Q: What is the binder up against, and how does the starting design sit on it? The target is Internalin from Cellvibrionaceae, possibly one domain of the full protein.
Target sequence: MAGACSYSVSVNDNVVYTPEPLFADYQIADDNLRRCIEQTIADKKITSASQLTFLNCSSAGIANLAGLERFDGLEELNLASNQLKTVAPLNKLTRLKTLVLRENQLMSVVPLLGLLKLVQLDLEKNSHLDCTDVNQLAMNMKETNAEILKPEQCR
Starting minibinder, 79 residues: MTEAEKAAAIERVEDEYQGMAQEEFELLEEELEAIQANPELSEAEKKRAKQEAIQQFLQYYLFLIKELQREIREILAAN

Backbone model:
């Protein structure tokens, strides 16, 4: 049998058939993040973790990023409008160029400090961030012509 | 150099600099944990010490970025 396309079958607006995922060598603790990743993998027909270079999981109710470090090929990541307090797994995503974290509850930018390829960073509406650390990071990003959108209290 | 050879050389140099940054970042993480665990420091003193450690790391980070950019420019200019 030649390969079949992935599809879902719905009855009365309820999904009654979901095809097997294209790969499963990852474990994501947060159900909302896991569903977003699984949907992206299915939609884009990603066949390995390293092929996932773009992920948009905004407004998904995500609170925990454990396991996201498996996707170390990510170049663009949108996690806007979630419930994140920490983003420690992101320090492993060293290929990130664009990172959107606006409208979360972040307490620290330390996990972001070693991301040399980062050229766009959105930290707006993270009211708990320490402005000293944010402003130091912003000065470095400005020196390298990278863009940072600071939270309102740090402008 | 061909365009493919330039791209490979750039990727190699980027990986080398990312490795140096990651090594120094791991040292920063150890320092921040030691500051937080220090019972002789007040919370205000811990905050200042952490901020100073982060500032020193970011000075090193900026140095690495500028050196990486210089090496990339040299690769792109190679014949």
């Amino acid at each position: 049998m030649a390969g079949a396309c992935s599809y879902s079958v719905s009855v009365n607006d309820n999904v009654v058939y979901t095809p097997e995922p294209l790969f499963a060598d990852y474990q994501i603790a947060d159900d909302n993040l896991r569903r977003c990743i699984e949907q992206t993998i299915a939609d884009k027909k990603i066949t390995s973790a390293s092929q996932l270079t773009f992920l948009n999981c905004s407004s998904a109710g995500i609170a925990n990023l454990a396991g996201l470090e498996r996707f170390d090929g990510l170049e663009e990541l949108n996690l806007a409008s979630n419930q994140l307090k920490t983003v420690a797994p992101l320090n492993k995503l060293t290929r990130l160029k664009t990172l959107v974290l606006r409208e979360n509850q972040l307490m620290s930018v330390v996990p972001l400090l070693g991301l040399l390829k980062l050229v766009q960073l959105d930290l707006e509406k993270n009211s708990h961030l320490d402005c000293t650390d944010v402003n130091q990071l912003a000065m470095n990003m400005k020196e390298t012509n990278a863009e940072i959108l600071k939270p309102e209290q740090c402008r | 150099m061909t365009e493919a050879e330039k791209a490979a050389a750039i990727e190699r140099v980027e990986d080398e600099y990312q490795g140096m940054a990651q090594e120094e970042f791991e040292l920063l993480e150890e320092e921040l944990e030691a500051i937080q665990a220090n019972p002789e420091l007040s919370e205000a003193e811990k905050k200042r010490a952490k901020q100073e450690a982060i500032q020193q790391f970011l000075q090193y980070y900026l140095f690495l970025i500028k050196e990486l950019q210089r090496e990339i420019r040299e690769i792109l200019a190679a014949n």

A: Internalins are leucine-rich repeat proteins. The binder lays two helices against target helices and the loop between them, residues 113 to 118. On helix 1, Gln18 packs on target Thr94 and Leu116 and hydrogen-bonds to the backbone of Gly114 and Leu116. Ala21 also meets Leu116, Phe25 covers Asn91, Val110, Pro111 and Leu113, Glu29 hydrogen-bonds to Asn91, and Leu32 rests on Val110. On helix 2, Ile54, Phe57 and Leu58 gather around target Leu113, while Tyr61 and Ile65 reach Leu116. Leu62 and Lys66 meet Glu143, Lys66 through a salt bridge, and Gln51 hydrogen-bonds to Asp130. These structures and effects are computed by a prediction model, not measured, and real binding may differ.

Q: The first step works on helix 1, at the residue beside the target's loop. What happens with the change glutamine 18 to arginine?

A: Glutamine 18 to arginine is predicted to strongly destabilize the complex, so the starting design remains the working design. Gln18 had both packing and hydrogen bonds to the loop backbone. Arg18 is not placed reliably by the model, so no new contacts can be read. A plausible reason is that a larger, charged side chain fits poorly where a neutral amide was accommodated.

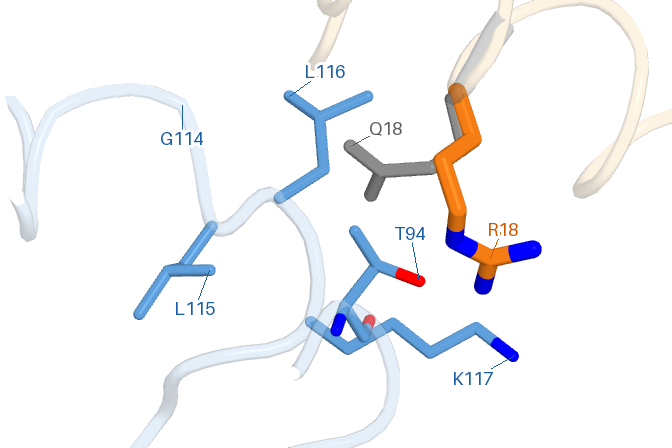
Glutamine 18 to arginine, laid onto the earlier design's pose, with the old side chain gray, the new one orange and target residues Thr94, Gly114, Leu115, Leu116 and Lys117 blue. The close-ups each come from a single predicted structure, whose polar contacts are dashed; a bond that most other predictions lack is treated as absent in the text.

Q: Further along helix 1, Glu29 hydrogen-bonds to target Asn91. What does glutamate 29 to threonine do?

A: Glutamate 29 to threonine is predicted to neither stabilize nor destabilize the complex noticeably, and it is not carried forward. The shorter Thr29 has no lasting contact with the target, so the bond to Asn91 is gone. Elsewhere, binder Tyr61 gains packing on target Leu113. The Asn91 bond probably contributes little, though that new packing could be masking a small loss.

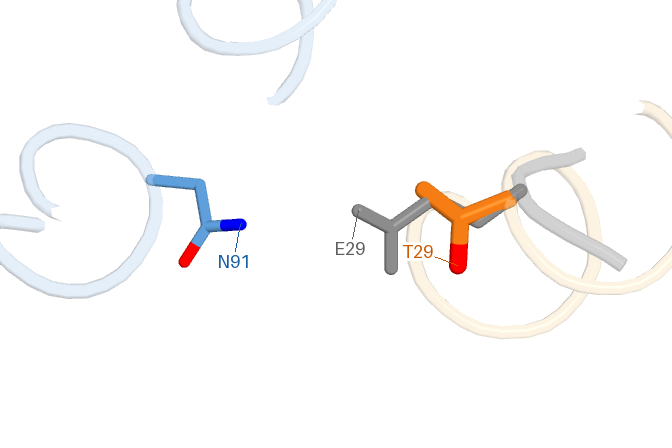
Glutamate 29 to threonine, beside target Asn91.

Q: Now two changes together on helix 2, both in the greasy patch around target Leu113: isoleucine 54 to valine and leucine 58 to isoleucine. How do they fare?

A: Isoleucine 54 to valine with leucine 58 to isoleucine is predicted to strongly destabilize the complex, and the working design stays put. Ile54 packed on Val110 and Leu113; Leu58 packed on Leu113 and Gln136, while its backbone hydrogen-bonded to Asn140. The model is unsure where either replacement goes. All four side chains are nonpolar, so size or shape is the likelier issue, but the pair can't be separated.

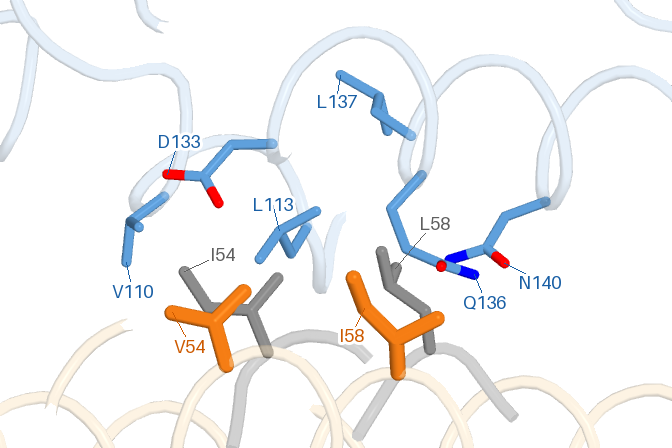
Isoleucine 54 to valine and leucine 58 to isoleucine, near target Val110, Leu113, Asp133, Gln136, Leu137 and Asn140.

Q: The next step returns to position 18 and adds a residue at the edge of helix 2: glutamine 18 to leucine and glutamine 55 to tyrosine. What is the result?

A: Glutamine 18 to leucine with glutamine 55 to tyrosine is predicted to destabilize the complex, though with some doubt, and neither change is kept. Leu18 holds on to Leu116 but loses Thr94 and both backbone hydrogen bonds. Tyr55 does better than Gln55, which only grazed Gln136, by packing on it properly, and Leu58 gains packing on Asn140. Leucine can't replace the lost hydrogen bonds, which may outweigh those gains.

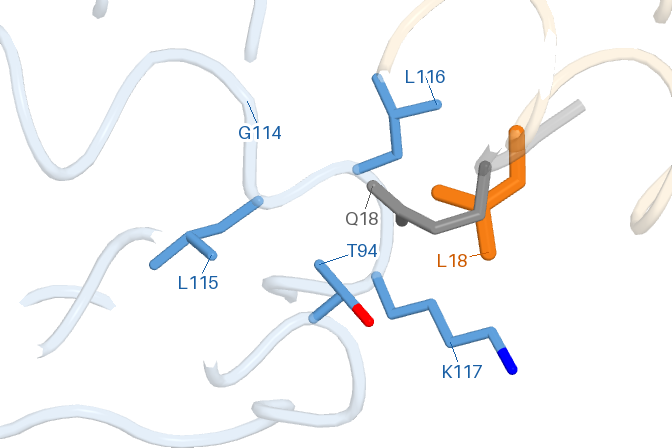
Glutamine 18 to leucine, near target Thr94, Gly114, Leu115, Leu116 and Lys117.

Q: What if position 18 is cut back to a small residue while a positive charge is placed near target Asp130: glutamine 18 to alanine and glutamine 51 to lysine?

A: Glutamine 18 to alanine with glutamine 51 to lysine is predicted to strongly destabilize the complex, leaving the working design unchanged. Gln18 had its loop contacts, and Gln51 its hydrogen bond to Asp130. Neither new residue is placed dependably, so it is unknown whether Lys51 meets the aspartate. Alanine is too short and nonpolar to do glutamine's job, which may be part of the reason, but the two changes were not tested apart.

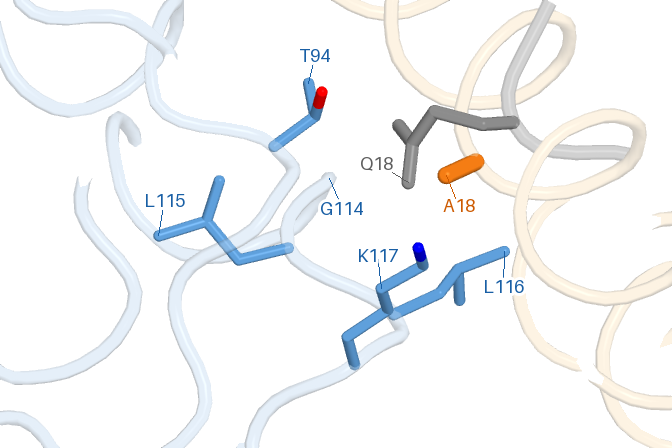
Glutamine 18 to alanine, near target Thr94, Gly114, Leu115, Leu116 and Lys117.

Q: On helix 2, Tyr61 packs on target Leu116 and Asn140 and hydrogen-bonds to the backbone of Leu115. What does tyrosine 61 to phenylalanine do, removing just the hydroxyl?

A: Tyrosine 61 to phenylalanine is predicted to strongly stabilize the complex, and it becomes part of the working design. The hydrogen bond goes, yet Phe61 now packs on Gly114, Leu115 and Leu116. Leu58 gains Asn140 and Leu68 gains Leu116, while Ile65 gives up Leu116. The less polar ring probably suits this largely nonpolar stretch of loop better than tyrosine does.

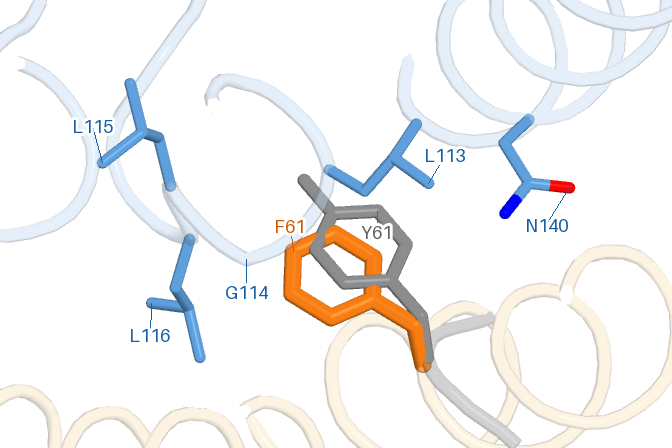
Tyrosine 61 to phenylalanine, near target Leu113, Gly114, Leu115, Leu116 and Asn140.

Q: With Phe61 in place, glutamine 18 to leucine is tried again, this time alone. Does it behave differently?

A: Glutamine 18 to leucine is predicted to strongly destabilize the complex, so Gln18 stays. Here the comparison is clean: Leu18 still packs on both Thr94 and Leu116, and what disappears is the pair of hydrogen bonds to the backbone of Gly114 and Leu116. Those bonds therefore look important, since packing alone does not make up for them.

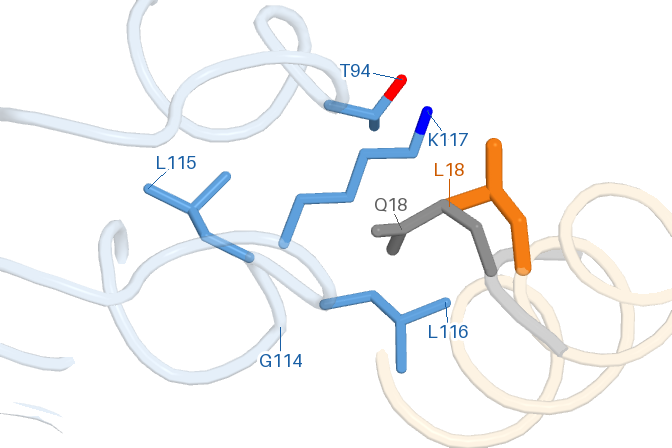
Glutamine 18 to leucine in the Phe61 design, near target Thr94, Gly114, Leu115, Leu116 and Lys117.

Q: Next along helix 2, Leu62 packs on target Glu143. How does leucine 62 to glutamine turn out?

A: Leucine 62 to glutamine is predicted to destabilize the complex, and it is dropped. Gln62 makes only glancing contact with Asn140 and Glu143, with no hydrogen bond to pay for the lost packing. Leucine's nonpolar bulk is probably the better match, even beside a charged residue.

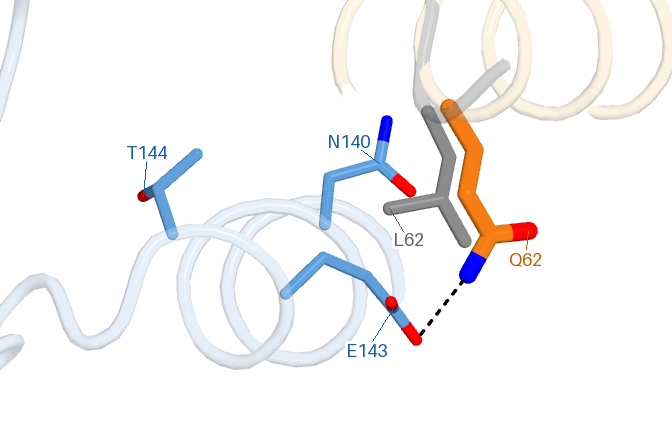
Leucine 62 to glutamine, near target Asn140, Glu143 and Thr144.

Q: Near the end of the interface on helix 2, Ile65 packs on target Thr144 and Gln69 hydrogen-bonds to that residue's backbone. What follows from isoleucine 65 to phenylalanine and glutamine 69 to lysine?

A: Isoleucine 65 to phenylalanine with glutamine 69 to lysine is predicted to strongly destabilize the complex, and the working design is kept. Phe65 turns to Asn140 and Glu143, Lys69 packs on Glu143, and both contacts with Thr144 are lost. The whole binder also shifts: Gln18 loses its bond to Leu116, Phe25 its packing on Leu113, and Glu29 its bond to Asn91. Glu14 and Tyr17 gain Leu116, and Gln22 bonds to the backbone of Asn91. The larger ring may force the shift, but the change at 69 could share the blame.

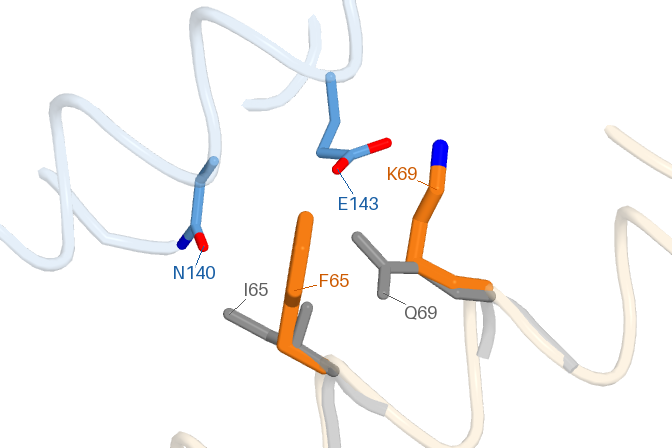
Isoleucine 65 to phenylalanine and glutamine 69 to lysine, with the old binder laid onto the new pose, near target Asn140 and Glu143.

Q: This step pairs one residue from each helix: tyrosine 17 to tryptophan and leucine 58 to methionine. What do the predictions say?

A: Tyrosine 17 to tryptophan with leucine 58 to methionine is predicted to strongly destabilize the complex, so neither goes forward. The contacts do not explain it. Trp17 grazes Leu116 just as Tyr17 did, and Met58 keeps Leu113, Gln136, Asn140 and the backbone hydrogen bond while adding Leu137. Which change does the harm is unknown.

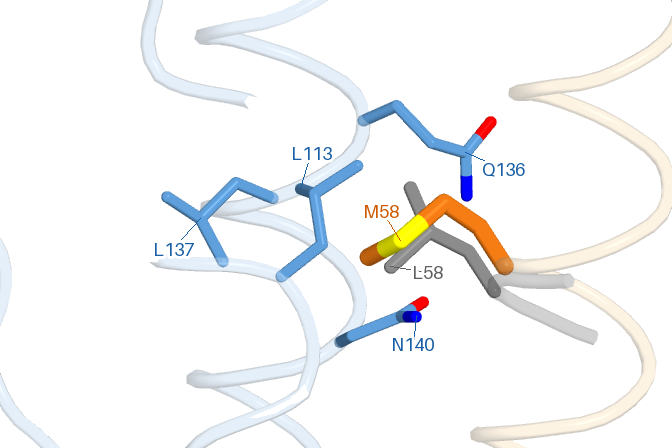
Leucine 58 to methionine, near target Leu113, Gln136, Leu137 and Asn140.

Q: Lys66 on helix 2 forms a salt bridge with target Glu143. What does lysine 66 to tyrosine do?

A: Lysine 66 to tyrosine is predicted to destabilize the complex, and Lys66 is retained. Tyr66 still reaches Glu143, but through a hydrogen bond between a neutral side chain and a charged one. Binder Glu26 gains a salt bridge with target Lys92, which evidently doesn't compensate. Losing the opposite charge facing Glu143 is the likely cause.

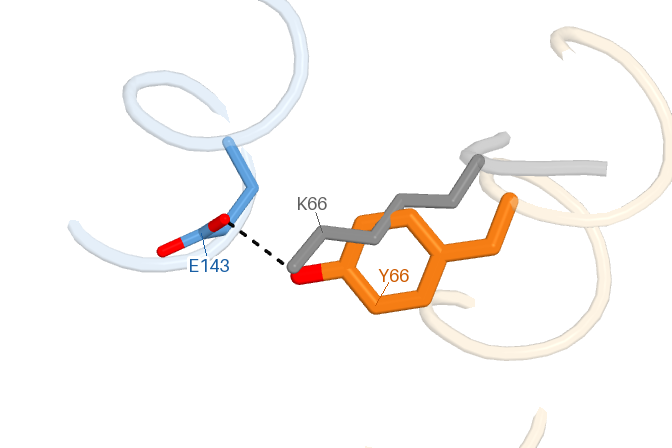
Lysine 66 to tyrosine, beside target Glu143.

Q: Now an aromatic residue goes in at 18 while 61 returns to its original identity: glutamine 18 to phenylalanine and phenylalanine 61 to tyrosine. How does the pair do?

A: Glutamine 18 to phenylalanine with phenylalanine 61 to tyrosine is predicted to strongly destabilize the complex, and the working design keeps Gln18 and Phe61. Phe18 packs on Leu116 and Lys117 but has no hydrogen bonds to the loop, and Tyr61 touches only Leu116. Gains at Asp130, from Lys47 and Gln51, and at Leu116, from Ala21, do not rescue it. Both changes swap out side chains that had fared better, so the loss can't be assigned to one.

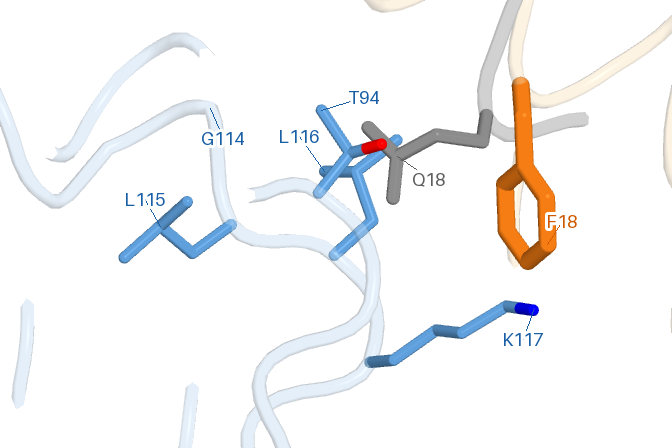
Glutamine 18 to phenylalanine, near target Thr94, Gly114, Leu115, Leu116 and Lys117.

Q: Two positive charges come next on helix 2: phenylalanine 61 to arginine, at the loop, and phenylalanine 63 to arginine, at a position with no steady target contact. What is the effect?

A: Phenylalanine 61 to arginine with phenylalanine 63 to arginine is predicted to strongly stabilize the complex, and both enter the working design. Arg61 hydrogen-bonds to the backbone of Leu113 and Leu115 and to Asn140, and still packs on Leu116. Arg63, like Phe63, has no steady contact. Leu58 trades Leu113 for Leu137; Ala21 and Leu64 gain Leu116 as Leu68 loses it. Arginine's length and polarity plausibly let it combine packing with hydrogen bonding, but the share due to Arg63 is unknown.

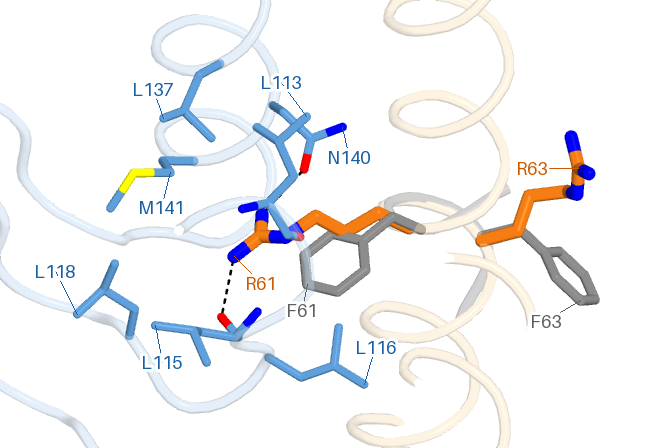
Phenylalanine 61 to arginine and phenylalanine 63 to arginine, near target Leu113, Leu115, Leu116, Leu118, Leu137, Asn140 and Met141.

Q: Back on helix 1, Glu14 packs on target Lys117 and forms a salt bridge with it. What does glutamate 14 to tyrosine change?

A: Glutamate 14 to tyrosine is predicted to neither stabilize nor destabilize the complex appreciably, so Glu14 remains. Tyr14 keeps the packing on Lys117 but gives up the salt bridge. Gln51 gains a hydrogen bond to Asp130, while Arg61 loses its packing on Leu116. The ring's packing may roughly offset the lost charge pairing.

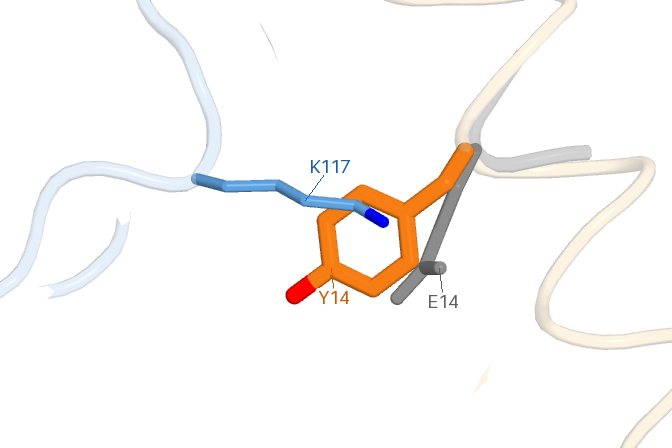
Glutamate 14 to tyrosine, beside target Lys117.

Q: Positions 18 and 61 are changed together once more, to glutamine 18 to leucine and arginine 61 to tyrosine. Does this work alongside Arg63?

A: Glutamine 18 to leucine with arginine 61 to tyrosine is predicted to strongly destabilize the complex, and the working design is unchanged. Leu18 keeps only Leu116. Tyr61 bonds to the backbone of Leu115 and Leu116 and packs on Leu116, but misses Leu113 and Asn140. The salt bridge from Glu11 to target Arg95 also goes, as do packing by Glu14 on Lys117 and by Phe57 on Gly114. Fewer polar contacts with the loop may explain the loss, shared in unknown parts.

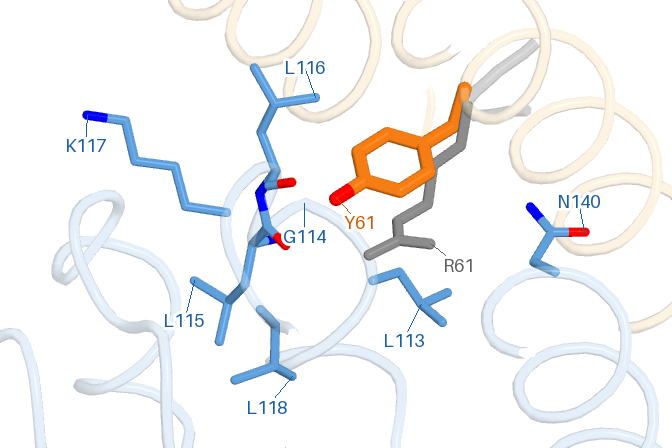
Arginine 61 to tyrosine, near target Leu113, Gly114, Leu115, Leu116, Lys117, Leu118 and Asn140.

Q: What about a larger ring at 57 and a negative charge at 61: phenylalanine 57 to tryptophan and arginine 61 to aspartate?

A: Phenylalanine 57 to tryptophan with arginine 61 to aspartate is predicted to strongly destabilize the complex, so neither is adopted. Trp57 keeps Leu113 but loses Gly114. Asp61 retains only the bond to Asn140, and helix 1 loses its salt bridges to Arg95 and Lys117. New contacts from Gln55, Leu58 and Leu62 do not make up for this. Aspartate is probably too short to do what arginine did, though Trp57 may contribute.

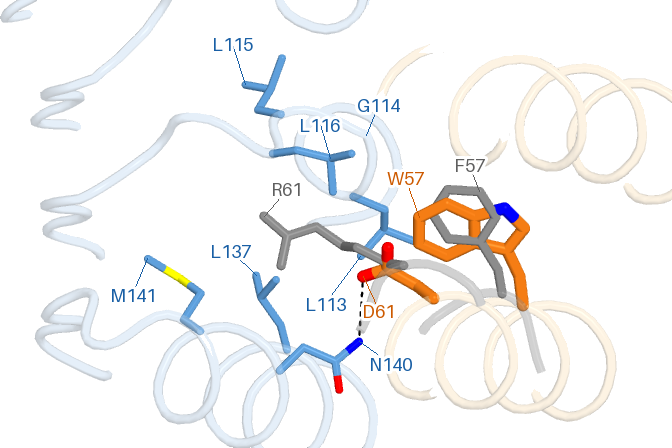
Phenylalanine 57 to tryptophan and arginine 61 to aspartate, near target Leu113, Gly114, Leu115, Leu116, Leu137, Asn140 and Met141.

Q: Which design stands as the overall best?

A: It is the one carrying Arg61 and Arg63, with every other residue as at the start. It is predicted to be far more stable in complex than the starting design.
Final sequence: MTEAEKAAAIERVEDEYQGMAQEEFELLEEELEAIQANPELSEAEKKRAKQEAIQQFLQYRLRLIKELQREIREILAAN

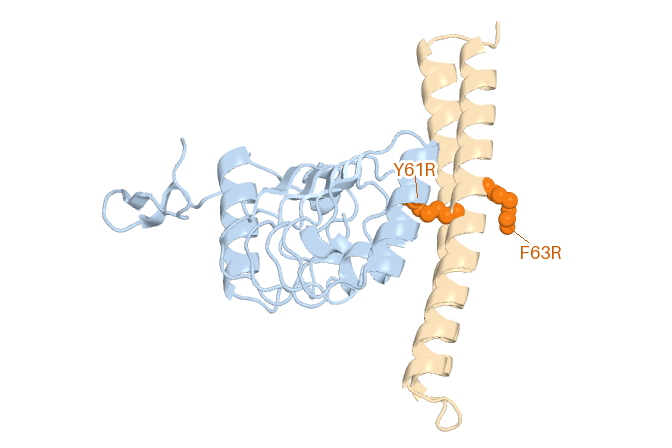
The whole final complex, with the target pale blue, the binder pale orange, and the side chains that differ from the start, Arg61 and Arg63, as orange spheres.

Q: What, then, does this target want from a binder?

A: The predictions favor a side chain at 18 that can both pack and hydrogen-bond to the loop backbone. Glutamine does this; arginine and leucine each fail alone, and alanine and phenylalanine fail in combinations. At 61, phenylalanine beats tyrosine, and arginine, introduced with Arg63, does better still. Aspartate there is best avoided, though it was tried only with Trp57.

Around target Leu113 and Val110, the nonpolar Ile54, Phe57 and Leu58 are worth keeping: every combination altering them is predicted to do worse, although no single change there was isolated. Leu62 should stay nonpolar, and Lys66 should keep its positive charge facing Glu143. Ile65 and Gln69 are safer left alone, with the same caution about paired changes. Positions 14 and 29 look more forgiving, at least toward the one substitution tried at each. More broadly, added packing does not reliably make up for lost hydrogen bonds to the loop.